# Tuning a nanobody against a bacterial PIN domain protein

A tyrosine on one helix of this bacterial PIN domain-containing protein lay at the centre of the binding site, with four residues of the starting nanobody gathered against it. Every structure and every effect on binding described here was computed, not measured.

Target sequence: MKIYLDNCCFNRPFDDQLQLRILLESEAKLRIQENIRSGTFELVWSYILDYENSQNPFLERREQIIKWRRYSDKDIEENEEVLNIASMIMKHGIKKLDSLHLACAIEANTDYFLTTDDGVIKKAKYIKNIQIVDPIAFIKEVNI

Starting nanobody: EVQLVESGGGLVQAGGSLRLSCVASGITIEKRLMAWYRQPPGNERDWVATIIGSLTNSADSVKGRFTVSRDNAKNTLYLQMNSLEPEDTATYYCWDYYRGIWGQGTLVTVSS

This is the structural model for those sequences.
């Protein structure tokens, strides 16, 4: 099973966990991370993940995310097909950066695109060839 | 051995332009994430601009004035700086994201 994590799904909870949803998402993310480390899930990486991570002002967080790159079996670079797919996705009102993430995941033949971005999830109905889910929904579906 | 060597800094009057260069050796910069940072006198390093593939972004303080680019044949990263202001005075560094490597820096001084 190939999965692509949007940048928001790599973070361990360094923030306050005052809300039940935030706690459940954190637990789901930890389970997903355990299955990536074990090899149960095949992690897809891309140049867009590197781009977003490079802009994180917190060095410790940047370094922790970079470590996940080493678990990936595919690392999608910019190419014409990725750019074409992203252009098509943008026509549905999805922002450029989100469209590039999705395009990379689609180019890699990814089964699941995991994100906590509700805006992207709401527009998932316009995106074919990949399942777009939040980490909580993903854990329930694959029963881990 | 991976090295990044900046050049093109100097003294320029406000409103002027400079082009900084960063020549890379030991790596190929094509498709790599590269960035420019600057360190004003007595301050911390601030992000200036980033390039990966066809994607670029720059800090709000320099947006519209500075442009990052690269020449893959020369393995060189550029920073075109236009409409320079005294506040742009700093040592400018190029940076390789994957290795965490910095160049030695090149000093830019913008006079009133």
């Amino acid at each position: 099973m190939k999965i692509y994590l949007d940048n928001c799904c790599f973070n361990r909870p360094f923030d306050d966990q005052l809300q039940l949803r935030i706690l459940l998402e954190s637990e789901a993310k930890l389970r997903i991370q355990e299955n990536i480390r074990s090899g149960t899930f095949e992690l897809v990486w891309s140049y867009i993940l590197d781009y977003e991570n490079s802009q994180n002002p917190f060095l410790e967080r940047r370094e922790q995310i970079i470590k996940w790159r080493r678990y990936s079996d595919k690392d999608i670079e910019e190419n014409e097909e990725v750019l074409n797919i992203a252009s098509m996705i943008m026509k549905h009102g999805i922002k450029k950066l989100d469209s590039l993430h999705l395009a990379c995941a689609i180019e890699a033949n990814t089964d699941y695109f995991l994100t906590t971005d509700d805006g992207v999830i709401k527009k998932a109905k316009y995106i074919k060839n990949i399942q777009i889910v939040d980490p909580i929904a993903f854990i329930k579906e694959v029963n881990i | 051995e991976v090295q990044l060597v900046e050049s093109g800094g100097g003294l320029v009057q406000a409103g002027g332009s400079l082009r900084l260069s960063c020549v890379a050796s030991g790596i190929t910069i094509e498709k790599r994430l590269m960035a420019w940072y600057r360190q004003p006198p007595g301050n911390e390093r601030d992000w200036v601009a980033t390039i990966i593939g066809s994607l670029t972004n720059s800090a709000d303080s320099v947006k519209g004035r500075f442009t990052v680019s690269r020449d893959n044949a020369k393995n060189t990263l550029y920073l075109q700086m236009n409409s320079l202001e005294p506040e742009d005075t700093a040592t400018y560094y190029c940076w390789d994201y994957y290795r965490g490597i910095w160049g030695q820096g090149t000093l830019v001084t913008v006079s009133s």

Numbering runs sequentially along each chain, without an antibody scheme. The central tyrosine was the target's Tyr51, touched by the binder's Leu33 in CDR1 and Ile52, Leu55, Asn57 in CDR2, with a further contact from Thr50 beside them. The binder's CDR3 tyrosines, Tyr97 and Tyr98, rested on the target's Asp50. Each variant was built on and compared with the baseline, the best design up to that point.

## 1. Positions 52 and 54

Valine in place of Ile52, with proline in place of Ser54, made a far poorer predicted binder. In the baseline, these CDR2 residues lay against the target's Tyr47 and Tyr51 and hydrogen-bonded to its Glu78, respectively. The variant had no reliable pose. Proline lacks both a hydroxyl and a backbone NH, which may have cost the bonds to Glu78.

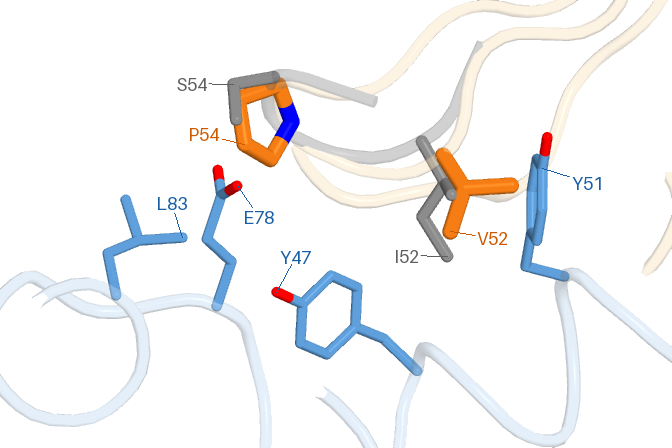
Valine 52 and proline 54 laid onto the earlier pose near target Tyr47, Tyr51 and Glu78, with old side chains gray, new ones orange and target residues blue. Dashes in these pictures mark polar contacts in a single prediction; the text follows the consensus of the predictions, so the two can differ.

## 2. Positions 55 and 98

Arginine in place of Leu55 and glutamate in place of Tyr98 were expected to hurt greatly. Leu55 had covered the target's Tyr51, while Tyr98 had hydrogen-bonded to its Asp50 and leaned on its Arg69. No dependable complex emerged. Arginine may have suited the aromatic surface badly, and glutamate may have repelled Asp50.

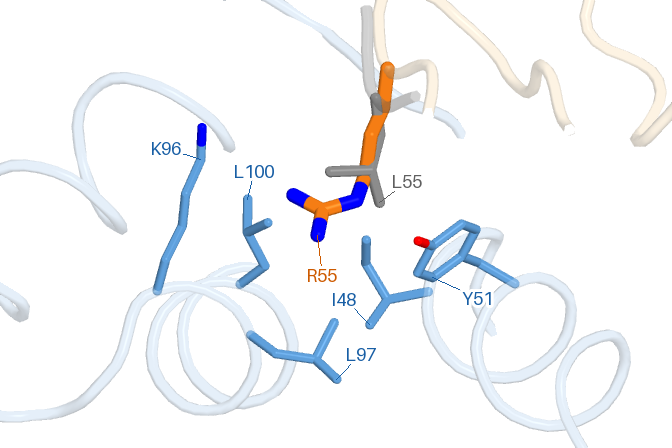
Arginine in place of Leu55, near target Ile48, Tyr51, Lys96 and Leu100.

## 3. Positions 53 and 54

With arginine in place of Gly53 and glycine in place of Ser54, the nanobody was a much poorer predicted binder. Both CDR2 positions had faced the target's Glu78, Gly53 only grazing it. Despite arginine's complementary charge, the variant could not be placed with confidence. Losing the serine hydroxyl or crowding the loop might explain this.

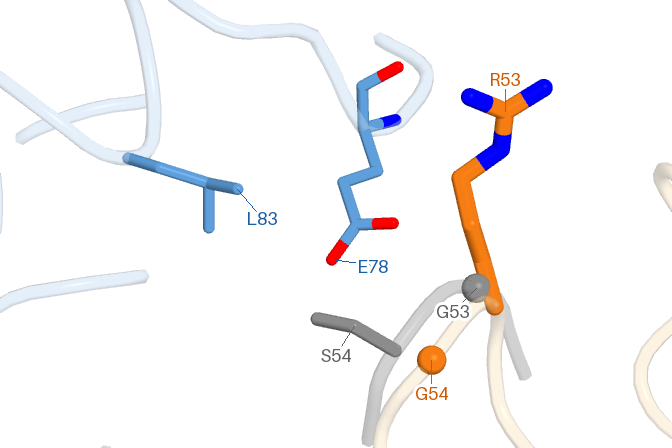
Arginine 53 and glycine 54 laid onto the earlier pose beside target Glu78 and Leu83.

## 4. Positions 33 and 98

Glycine in place of Leu33 and threonine in place of Tyr98 gave a poorer predicted binder. Leu33 had touched the target's Asp50, Tyr51 and Ser54, whereas glycine made no lasting contact. Threonine merely brushed the target's Arg69 and lost the bond to Asp50. A few contacts formed elsewhere, but the salt bridge from binder Lys31 to target Glu77 disappeared. The smaller side chains probably left the helix poorly covered.

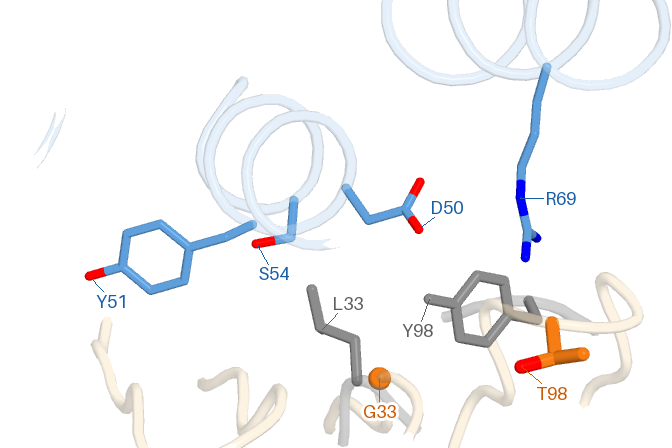
Glycine 33 and threonine 98 with target Asp50, Tyr51, Ser54 and Arg69.

## 5. Positions 54 and 98

Lysine in place of Ser54, alongside tryptophan in place of Tyr98, was expected to hurt severely. Each change removed a hydroxyl from a residue that had bonded to a target acid, Glu78 and Asp50 respectively. With no trustworthy pose, it remained unclear which replacement fitted badly.

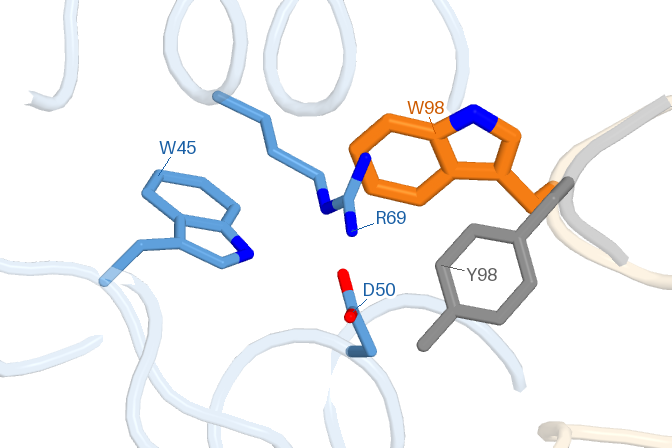
Tryptophan in place of Tyr98, laid onto the earlier pose near target Trp45, Asp50 and Arg69.

## 6. Positions 34 and 53

Leucine in place of Met34 and alanine in place of Gly53 produced a better predicted binder. Position 34 in CDR1 made no stable target contact with either side chain. Alanine, however, nestled against the target's Tyr47 and Glu78, although the binder's Thr50 slipped off Tyr51. The added methyl plausibly filled a small gap, but its effect was not tested alone. Both changes entered the baseline.

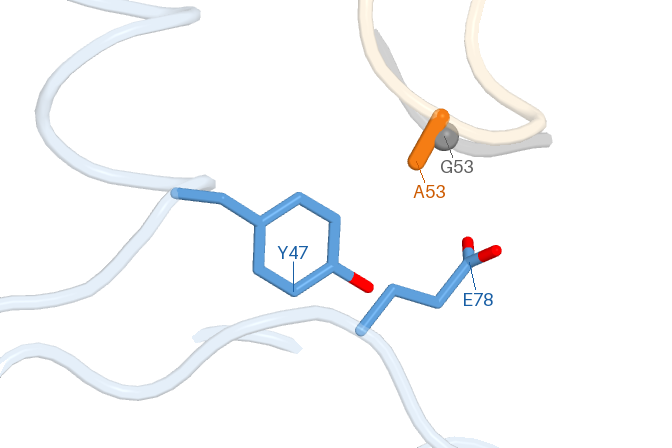
Alanine in place of Gly53, beside target Tyr47 and Glu78.

## 7. Positions 53 and 97

Tyrosine in place of Ala53 and aspartate in place of Tyr97 were expected to hurt badly. The new tyrosine kept alanine's contacts and also reached the target's Glu77. Aspartate held none of Tyr97's, giving up a hydrogen bond to the target's Asn53 and packing against its Asp50, Ser54 and Ile66. That loss seemed the likelier cause.

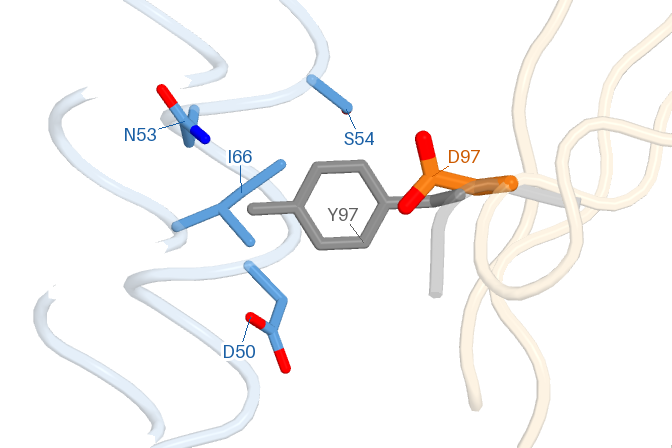
Aspartate in place of Tyr97, with target Asp50, Asn53, Ser54 and Ile66.

## 8. Positions 32 and 100

Serine in place of Arg32 and aspartate in place of Gly100 were expected to help. Neither position, in CDR1 and CDR3 respectively, touched the target consistently before or after. Elsewhere, the binder's framework Tyr37 gained hydrogen bonds to the target's Arg62 and Ser54 backbone, and the binder's Thr50 also bonded to that serine. The effect was presumably indirect, and both changes were carried forward.

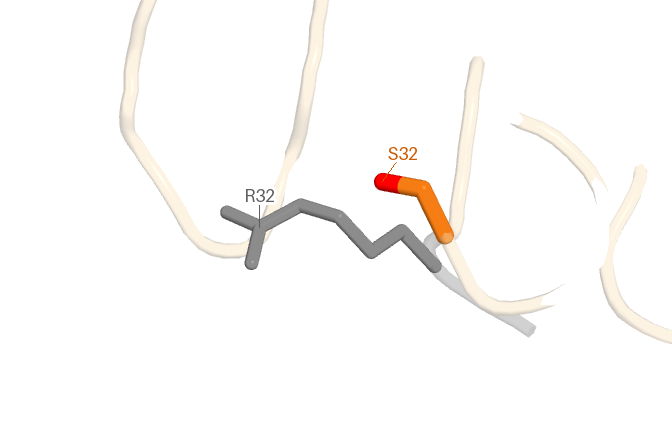
Serine in place of Arg32, with no target residue close enough to draw.

## 9. Positions 54 and 56

Arginine in place of Ser54 and tyrosine in place of Thr56 left predicted binding about the same. Arginine traded serine's hydrogen bonds for salt bridges with the target's Glu78 and Glu80, and touched its Leu83. Position 56 kept its backbone hydrogen bond to the target's Tyr51. One way of engaging the acidic edge had apparently replaced another, and the baseline stayed unchanged.

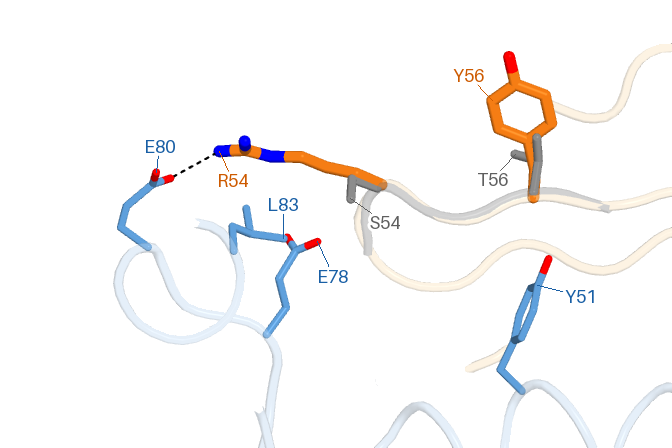
Arginine 54 and tyrosine 56 with target Tyr51, Glu78, Glu80 and Leu83.

## 10. Positions 52 and 56

A better predicted binder came from phenylalanine in place of Ile52 and serine in place of Thr56. Phenylalanine met the same target residues, Tyr47 and Tyr51, perhaps fitting their rings more fully. Serine preserved the backbone bond to Tyr51. The binder's Thr50 returned to Tyr51 and its Tyr37 bonded to the target's Asn56 backbone, while its Asn57 lost packing against target Tyr51 and Gln55. The pair joined the baseline.

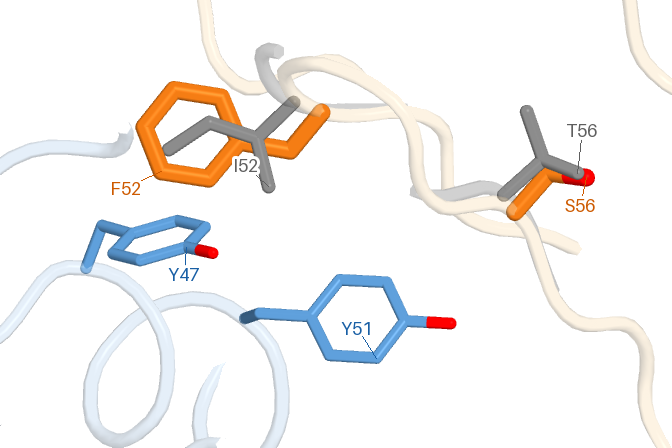
Phenylalanine 52 and serine 56 with target Tyr47 and Tyr51.

## 11. Positions 50 and 97

Valine in place of Thr50, combined with arginine in place of Tyr97, made a far poorer predicted binder. Valine resembles threonine but lacks the hydroxyl to bond to the target's Ser54. Arginine removed a ring that by now bonded to both Asp50 and Asn53 of the target. Either loss could explain why no convincing pose was found.

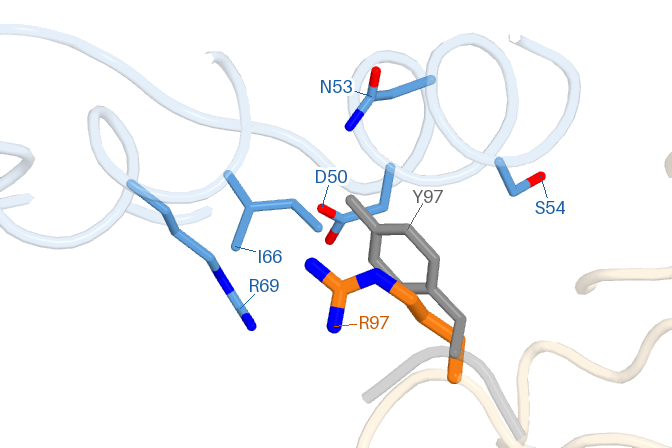
Arginine in place of Tyr97, near target Asp50, Asn53, Ser54, Ile66 and Arg69.

## 12. Positions 55 and 57

Aspartate in place of Leu55 and leucine in place of Asn57 were expected to hurt heavily. The old residues had packed against the target's Tyr51 and Leu100 and bonded to its Gln55, respectively. The nanobody moved to a different pose, with aspartate skimming the target's Arg31 and leucine resting on its Glu27. Swapping nonpolar and polar character probably spoiled the original fit.

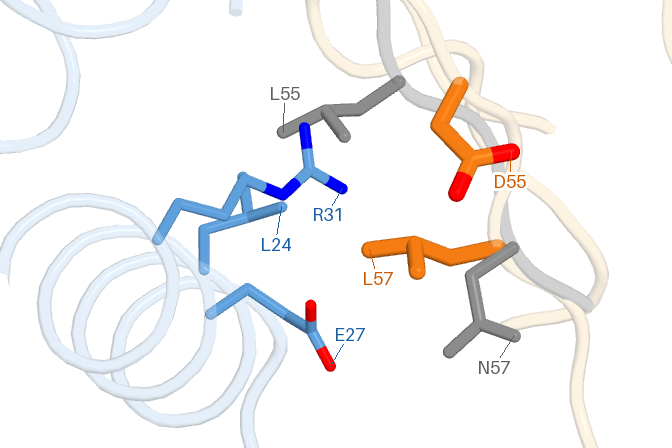
Aspartate 55 and leucine 57 near target Leu24, Glu27 and Arg31, with the old binder laid onto the new pose.

## 13. Positions 52 and 97

Proline in place of Phe52 and aspartate in place of Tyr97 yielded a much poorer predicted binder, with no well-defined pose. Two rings were lost, one from the target's Tyr47 and Tyr51 and one from beside its Asp50, where a second acid would probably be unwelcome.

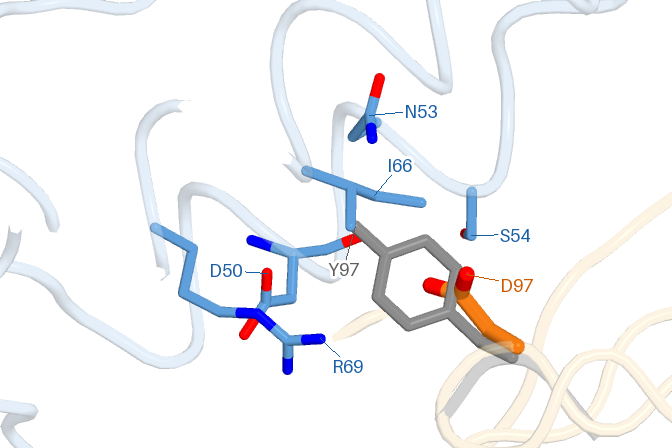
Aspartate in place of Tyr97, laid onto the earlier pose near target Asp50, Asn53 and Ile66.

## 14. Positions 55 and 56

Glycine in place of Leu55 and aspartate in place of Ser56 were expected to hurt greatly, and the placement became uncertain. Position 56 had bonded to the target's Tyr51 through its backbone with three different side chains. Suspicion therefore fell more on glycine, which left nothing to cover target Tyr51 and Leu100, although aspartate's charge could also have mattered.

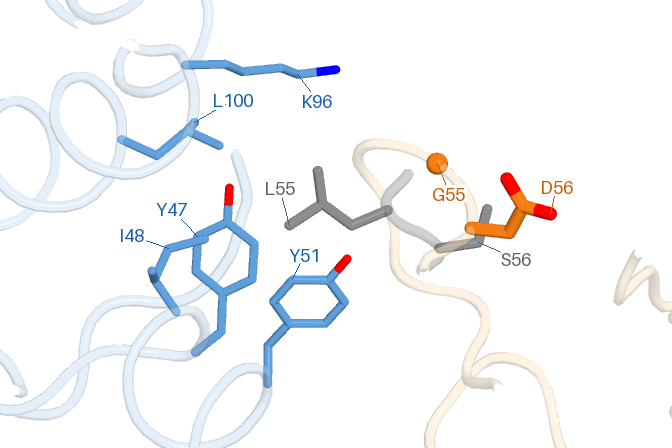
Glycine 55 and aspartate 56 laid onto the earlier pose near target Tyr47, Tyr51 and Leu100.

## 15. Positions 56 and 97

The variant with glycine in place of Ser56 and arginine in place of Tyr97 was a far poorer predicted binder and lacked a reliable pose. Glycine could in principle keep the backbone bond to the target's Tyr51. Arginine, though opposite in charge to the target's Asp50, probably could not reproduce the tyrosine's flat fit.

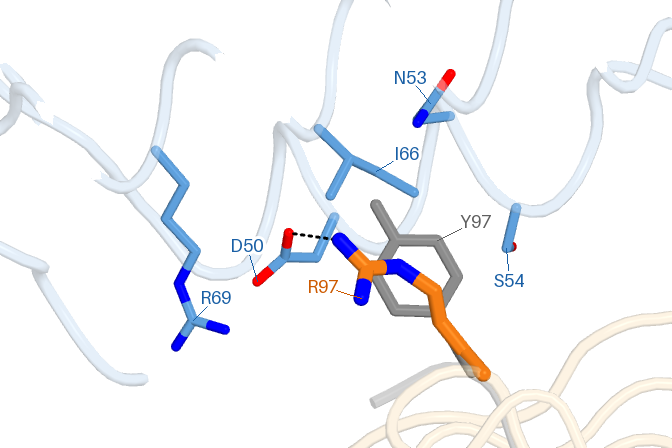
Arginine in place of Tyr97, with target Asp50, Asn53, Ser54 and Ile66.

## 16. Positions 55 and 97

Tryptophan in place of Leu55 and proline in place of Tyr97 were expected to hurt severely. No credible complex was obtained. Tryptophan may have been too bulky beside the target's Tyr51 and Leu100, while proline could offer neither of tyrosine's bonds to target Asp50 and Asn53.

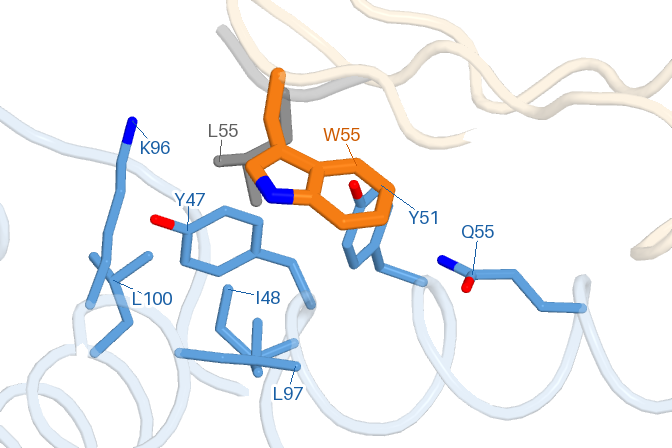
Tryptophan in place of Leu55, laid onto the earlier pose near target Ile48, Tyr51, Lys96 and Leu100.

## 17. Positions 33 and 52

Aspartate in place of Leu33 and methionine in place of Phe52 gave a much poorer predicted binder. Where leucine had packed against the target's Asp50 and Ser54, aspartate brought a like charge close to Asp50. Methionine touched the target's Asp50 and Tyr51 but lost Tyr47. Repulsion and reduced aromatic contact may both have contributed.

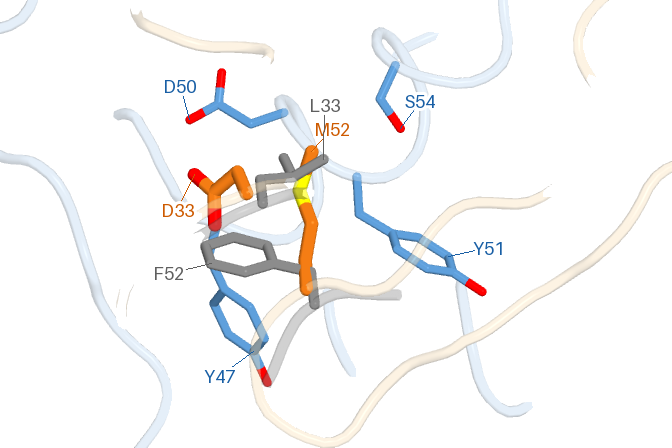
Aspartate 33 and methionine 52 with target Tyr47, Asp50, Tyr51 and Ser54.

## What the predictions favored

The best design was variant 10, a far better predicted binder than the start, with a confidently modelled interface. It carried Ser32, Leu34, Phe52, Ala53, Ser56 and Asp100.

Final nanobody: EVQLVESGGGLVQAGGSLRLSCVASGITIEKSLLAWYRQPPGNERDWVATIFASLSNSADSVKGRFTVSRDNAKNTLYLQMNSLEPEDTATYYCWDYYRDIWGQGTLVTVSS

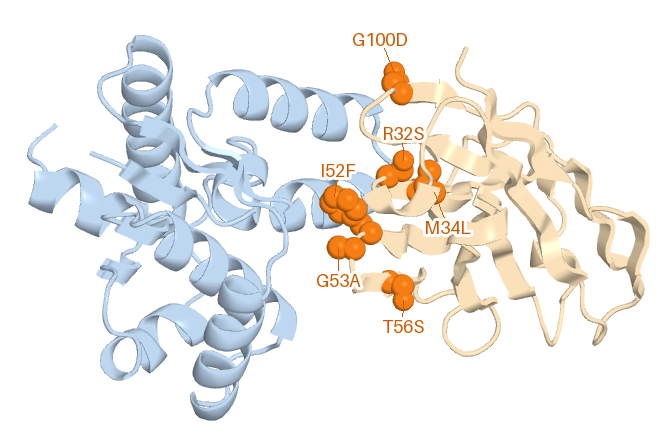
The final complex, with the target pale blue, the binder pale orange and side chains that differ from the start as orange spheres.

Because changes came in pairs, preferences at single positions are inferences. The predictions favored nonpolar cover for the target's Tyr47, Tyr51 and Leu100, supplied by the binder's Phe52 and Leu55, with a small Ala53 alongside. Around the target's Asp50, they favored the binder's Leu33, Tyr97 and Tyr98, the tyrosines providing both flat surfaces and hydrogen bonds.

The polar edges suited hydrogen-bond donors. The binder's Ser54 engaged target Glu78, and arginine there was tolerated in one pairing. Its Thr50 and Asn57 bonded to target Ser54 and Gln55, and position 56 worked through its backbone. In the framework, Tyr37 reached target Arg62, while Trp47 and nearby Trp95 of CDR3 added packing.

The predictions argued against acids near the target's Asp50, proline in the contacting loops, and replacing the binder's Leu33, Leu55, Tyr97 or Tyr98, since every variant that did so was a poorer predicted binder.